Point mutations in a minibinder against an Asgard Roadblock/LAMTOR2 protein

The target is a Roadblock/LAMTOR2 domain-containing protein from the Asgard archaea, and the sequence used may cover only one domain. Its binding site combines a largely nonpolar helix face, flanked by charged residues, with a neighbouring loop and the start of a strand.

Target sequence: MSSRVEQIHEILTKLKAGHDGVEGCLLVTAQGLPIDSAFDSGADEDLISAMTAAISSVSERVTKELGKGKINNISILGDNGYIILLDVASRAVLTVLAKTEANLGLILLLSRKSCAQLSELI

Starting binder sequence: SRARKRRIPALRRELKRLVAEGLPGFLAEKARDSARDFLRRVDNGEVDDDDEALELLLGGLAAWVKVAYALDAEMARLASQ

This is the structural model for those sequences.
């Protein structure tokens, strides 16, 4: 029987492995505290966690100021890849980094499935 | 794990210095609130995370404060032009 911590890590590991274009993922609380991640060695996970917190904070302020309500997701599409931030039960943010050639539709589908699973554990 | 135990006191000191620096800004205030709350819990013995989790939390919070300070400073610089 897997602990809650082990189940969270398994979900992140499976998301990372679900498409070879996924470079990694990270789960952060709404307050900016890192929970867990799945990356290959060498990733700057502290920086990714900090950027997740910063992006989420600014975006929440923007949607409040402009009356757009609760954030569901944030997608950043760059020349060399994608960064997707997804709400998890209004308690955490899942950040997924992916290569340019990755299938965005499949990554979004897998990521939303992972968010649903994570919401039961956090 | 042994290297991790050596890094935790340094990470705590770094985070405390960053909080004490007190730079202004919207992101800075949010990041410091999170860091200050976590440090209070650590100082009061209210944190029962293992060393791996504690290192992750301390490192992530320090990065959050540093990023917040940098972004707030850049926004202020642009607003003054």
């Amino acid at each position: 029987m897997s602990s809650r911590v082990e189940q969270i890590h398994e979900i992140l590991t499976k998301l990372k492995a679900g498409h070879d274009g996924v470079e990694g993922c990270l789960l952060v609380t709404a307050q900016g505290l890192p929970i867990d991640s799945a990356f290959d060695s060498g990733a700057d996970e502290d920086l990714i966690s900090a950027m997740t917190a910063a992006i989420s904070s600014v975006s929440e302020r923007v949607t409040k100021e402009l009356g757009k309500g609760k954030i569901n997701n944030i997608s950043i599409l760059g020349d060399n890849g994608y960064i997707i931030l997804l709400d998890v039960a209004s308690r955490a943010v899942l950040t997924v980094l992916a290569k340019t050639e990755a299938n965005l539709g499949l990554i979004l589908l897998l990521s939303r499935k992972s968010c649903a699973q994570l919401s039961e554990l956090i | 794990s042994r290297a991790r135990k050596r890094r935790i006191p340094a990470l705590r000191r770094e985070l405390k210095r960053l909080v004490a620096e007190g730079l202004p800004g919207f992101l800075a205030e949010k990041a410091r609130d999170s860091a200050r709350d976590f440090l209070r819990r650590v100082d009061n013995g209210e944190v029962d995370d293992d060393d791996e989790a504690l290192e992750l939390l301390l490192g992530g919070l320090a990065a959050w404060v540093k990023v917040a300070y940098a972004l707030d400073a850049e926004m202020a610089r642009l607003a003054s032009q």

The target helix presents D46, L47, A50, A53, A54, S57, V58 and R61, while the loop runs from Q31 to P34 and leads into strand residues I35 and D36. The 81-residue binder meets this surface with its second and third helices. All structures and outcomes described here are computed predictions, and none has been measured. Each variant adds one mutation to the working design, the best so far, and replaces it only by ranking higher.

1. A63G removes the methyl group of an alanine in binder helix 3 that rests against target D46. The variant ranks far lower than the starting design, and no reliable complex is predicted. Glycine probably costs both a close contact and some helix stability, since its flexible backbone is harder to hold in a helix.

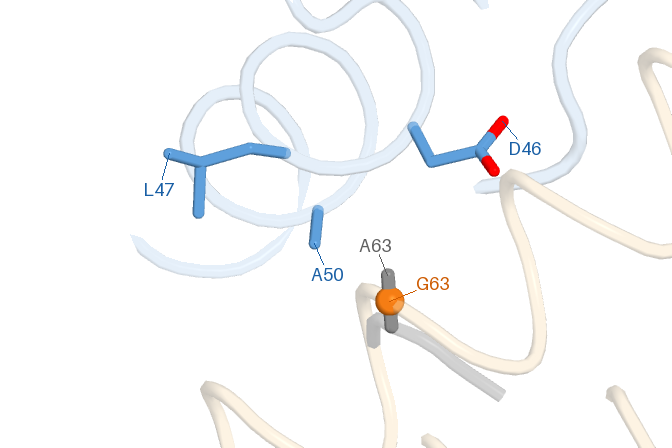
Binder mutation A63G near target D46, L47 and A50, with the old side chain in gray, the new one in orange and target residues in blue. Only one of the repeated predictions is pictured each time, with dashes for its possible hydrogen bonds; the text goes by what most predictions agree on, which may be fewer bonds.

2. G60Y places a large aromatic ring in helix 3, where glycine only grazes target P34 and D46. The result is inferior by the score, and the binder's placement becomes uncertain. A glycine this close to the target may mark a spot with little room for a side chain, so tyrosine could force the surfaces apart.

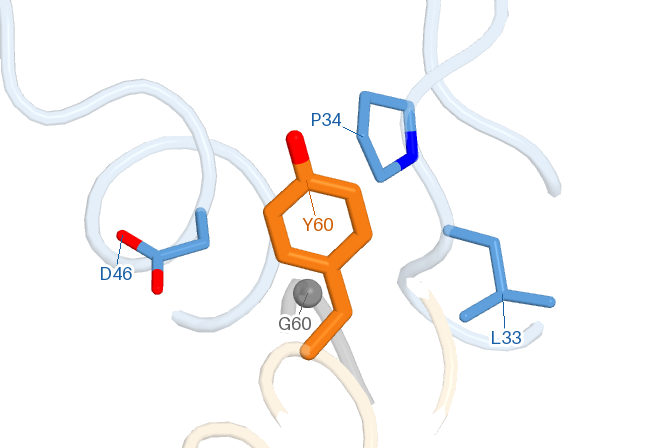
Binder mutation G60Y with target L33, P34 and D46.

3. In helix 2, L27A shortens a leucine that lies against V58 on the target helix. This variant ranks far lower and has no dependable docked arrangement. Alanine presumably cannot reach the valine, which suggests that this hydrophobic pairing helps secure helix 2.

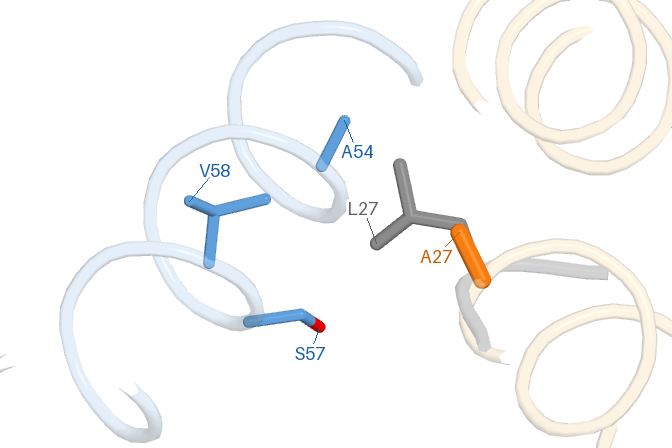
Binder mutation L27A, overlaid on the earlier design's pose, with target A54, S57 and V58.

4. S34H replaces a helix 2 serine that hydrogen bonds to the backbone of target Q31. By the score it is greatly inferior, and the prediction does not settle on a binding mode. Histidine can also form hydrogen bonds, but its ring is probably too bulky to do so where a small hydroxyl meets the loop.

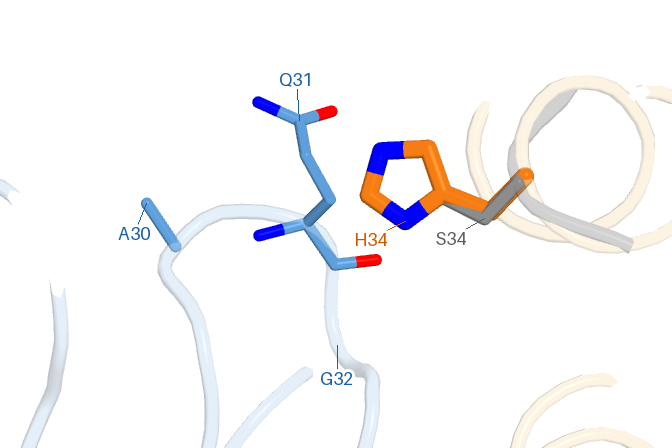
Binder mutation S34H, superposed on the earlier design's pose, with target A30, Q31 and G32.

5. V67A trims a helix 3 valine in contact with target A50 and M51. The variant ranks lower, with no trustworthy model of the complex. Although alanine generally suits a helix better than valine does, the loss of nonpolar surface against the target seems to matter more.

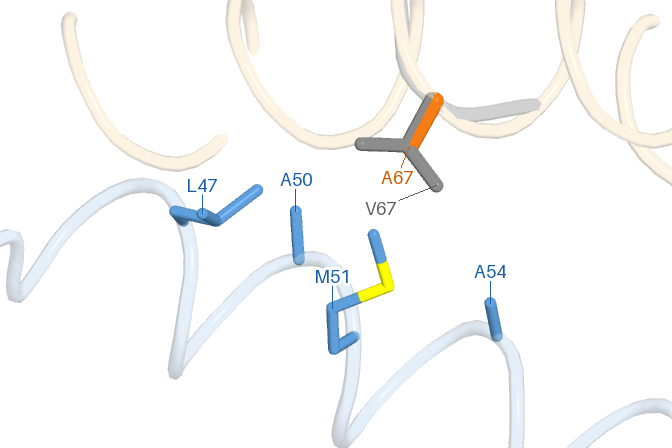
Binder mutation V67A, placed in the earlier design's pose, with target L47, A50, M51 and A54.

6. L61K introduces a positive charge at a helix 3 leucine that sits against L33 in the target loop. It ranks far below the working design, which is still the starting sequence. No clear interface emerges, plausibly because lysine breaks up a leucine pair and brings a charged amine to a surface that cannot compensate for it.

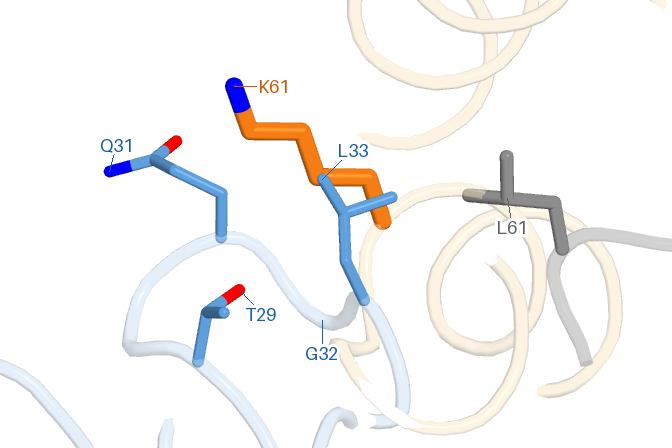
Binder mutation L61K, overlaid on the earlier design's pose, with target T29, Q31, G32 and L33.

7. L56R introduces a positive charge at another helix 3 leucine, this one touching target P34. The variant is far superior by the score and becomes the working design. R56 keeps the contact with P34, so the contacts alone do not explain the gain. One possibility is that arginine's aliphatic stem substitutes for leucine while its charged tip suits the edge of the site, near acidic target D36.

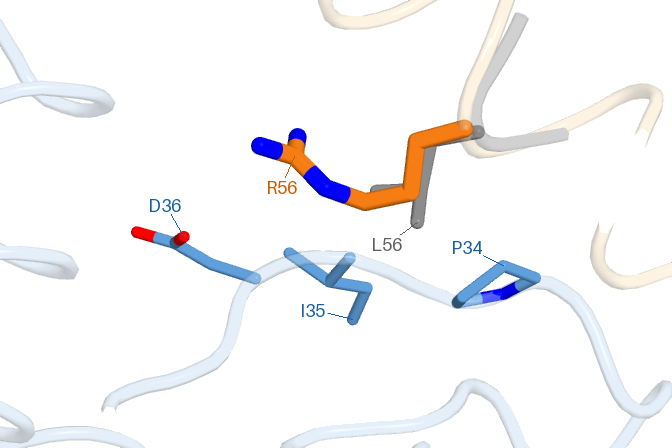
Binder mutation L56R with target P34, I35 and D36.

8. W64S removes the helix 3 indole that covers target A50, A53 and A54 in the working design. The variant ranks far lower, and the binder cannot be placed with confidence. The three small alanines likely form a shallow nonpolar bed that a broad ring can fill and a serine cannot.

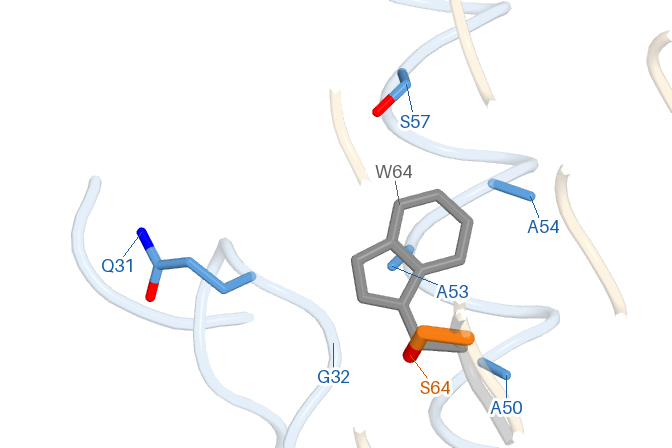
Binder mutation W64S with target Q31, G32, A50, A53, A54 and S57.

9. L61Y exchanges the leucine beside target L33 for an aromatic residue. It proves far inferior by the score and yields no convincing complex. Together with L61K, this suggests that the position needs a nonpolar side chain of about leucine's size and shape, as both replacements are longer and end in a polar group.

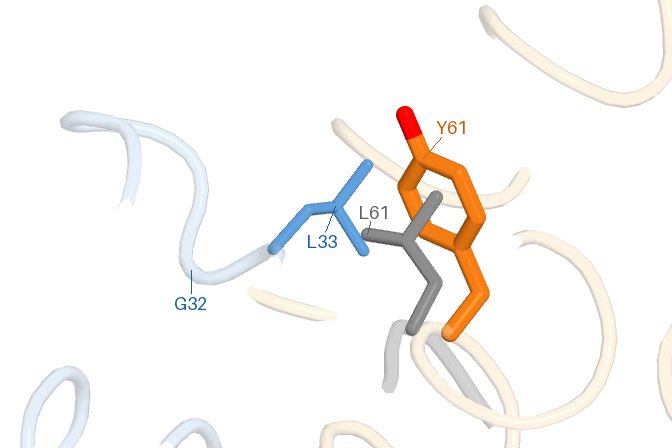
Binder mutation L61Y with target G32 and L33.

10. V67E puts a carboxylate in place of the valine that meets target A50 and M51. This variant ranks much lower, and its docking is unresolved. Burying a charge against these nonpolar residues is likely to be costly. Both this result and V67A fit a need for hydrophobic bulk here.

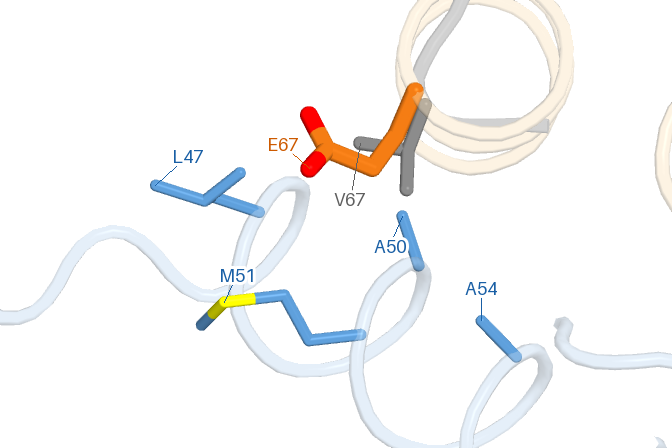
Binder mutation V67E with target L47, A50, M51 and A54.

11. G59R adds a long basic side chain to helix 3, where glycine makes only marginal contact with target D46. The variant ranks higher and is carried forward, with R56 retained. R59 now lies against D46, while the hydrogen bond from the binder's G60 backbone to D46 and the contact of binder V67 with target M51 disappear. Charge complementarity, perhaps helped by a steadier helix, appears to outweigh those losses.

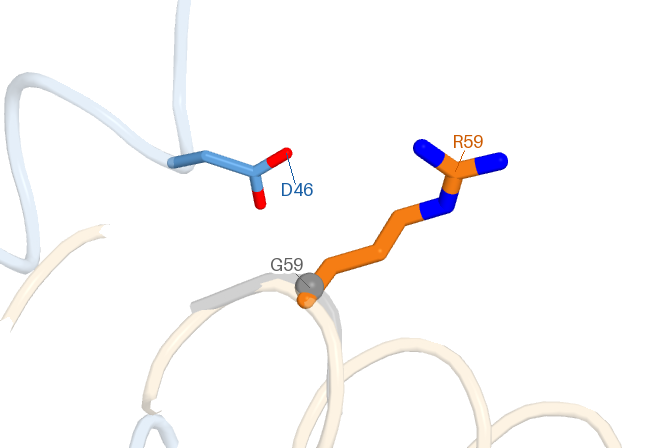
Binder mutation G59R with target D46.

12. R56V substitutes a short branched residue for the arginine, which in the working design both touches target P34 and hydrogen bonds to the backbone of target I35. The outcome is inferior by the score. Valine still reaches P34, but its side chain cannot form the hydrogen bond. Since leucine also ranks below arginine, reach and a polar tip seem to offer more here than nonpolar contact alone.

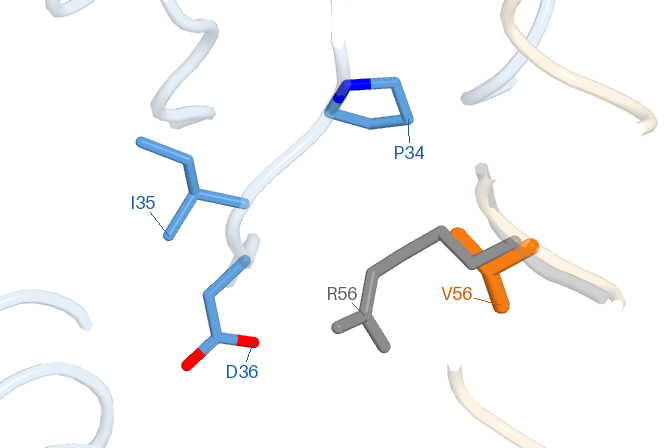
Binder mutation R56V with target P34, I35 and D36.

13. A62V enlarges a helix 3 alanine that has no consistent contact with the target. The variant ranks about level with the working design, so A62 stays. Valine likewise finds no lasting partner, and a contact gained elsewhere, between binder F38 and target L33, brings no evident benefit. The position probably tolerates the change because it lies outside the interface.

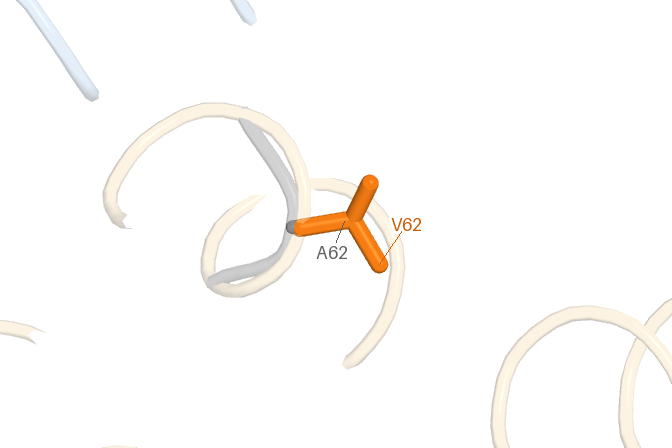
Binder mutation A62V, with no target residue near enough to be drawn.

14. R59Y swaps the arginine lying against target D46 for a neutral aromatic residue. By the score, the variant is far inferior. Tyrosine only brushes D46, although binder L27, W64 and V67 gain contacts with target A54, G32 and M51, respectively. With both glycine and tyrosine ranking below arginine, a positive charge beside D46 appears to count for more than this additional packing.

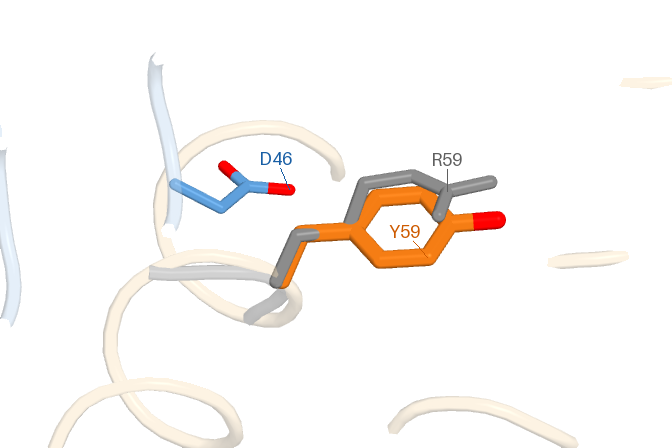
Binder mutation R59Y with target D46.

15. F38V reduces a helix 2 phenylalanine that is in glancing contact with target L33. The variant ranks lower. Valine settles against L33 and binder W64 gains a contact with target G32, but binder S34 loses its packing against target Q31. The phenyl ring may help position helix 2 along the loop, a role that closer contact with L33 would not replace.

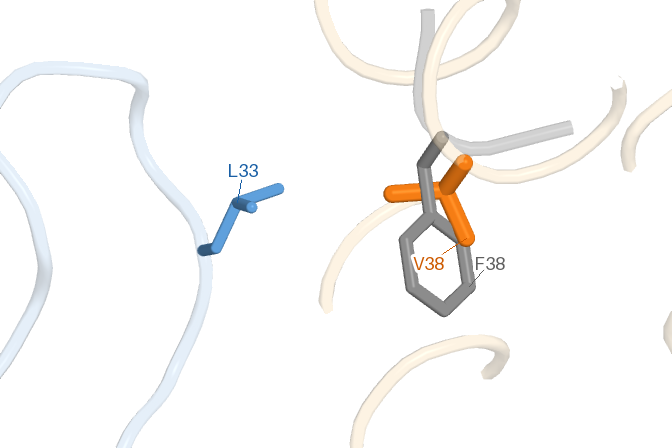
Binder mutation F38V with target L33.

16. W64R replaces the tryptophan over target A50, A53 and A54 with another large residue, this one flexible and charged. It ranks far lower, leaving no well-defined bound arrangement. Read alongside W64S, the result implies that length is not enough and that the alanine patch favors a broad, mostly nonpolar surface.

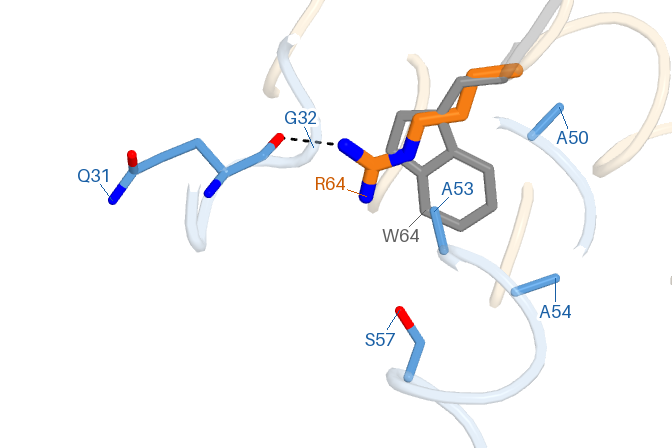
Binder mutation W64R with target Q31, G32, A50, A53, A54 and S57.

17. L57V shortens a helix 3 leucine that contacts both L33 and P34 in the target loop. The variant is superior by the score and becomes the working design. V57 keeps the contact with L33 and gives up the one with P34. That does not by itself account for the improvement, though a more compact side chain may let the helix sit more comfortably against the loop.

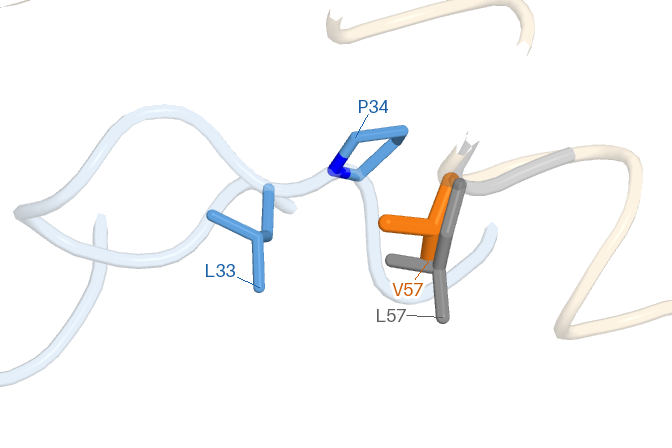
Binder mutation L57V with target L33 and P34.

The best design overall carries L56R, L57V and G59R. It ranks far higher than the starting design, and its interface is predicted with confidence.

Final binder sequence: SRARKRRIPALRRELKRLVAEGLPGFLAEKARDSARDFLRRVDNGEVDDDDEALERVLRGLAAWVKVAYALDAEMARLASQ

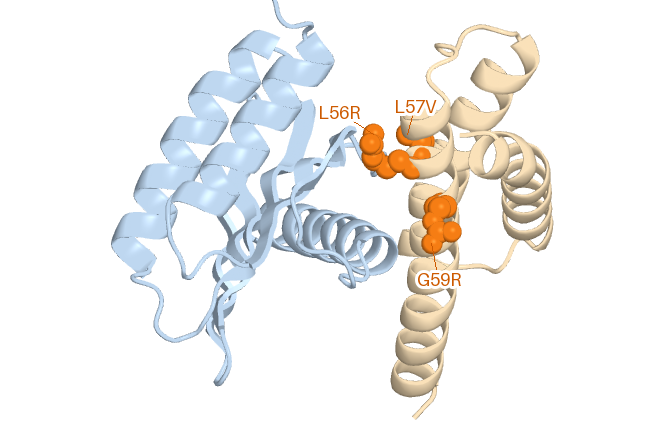
The whole final complex, with the target in pale blue, the binder in pale orange and the side chains that differ from the start as orange spheres.

The predictions favor a binder with a closely fitted nonpolar centre. Against the target helix, this means tryptophan at binder position 64 over A50, A53 and A54, valine at 67 on A50, leucine at 27 on V58 and alanine at 63 beside D46. Around target L33, they favor leucine at binder position 61, the smaller valine at 57 and phenylalanine at 38. Binder F26 and K30 also contact target S57, and F26 reaches target R61, but neither position is varied.

Around this centre, the predictions favor specific polar partners. In the final model, binder R59 forms a salt bridge with target D46, binder R56 lies along target P34 and I35 and hydrogen bonds to the I35 backbone, and binder S34 hydrogen bonds to the backbone of target Q31. For predicted binding, the changes to avoid are charged residues at binder positions 61, 64 and 67, bulky rings at 34, 60 and 61, smaller side chains at 27, 38, 63, 64 and 67, and loss of the arginine at either 56 or 59.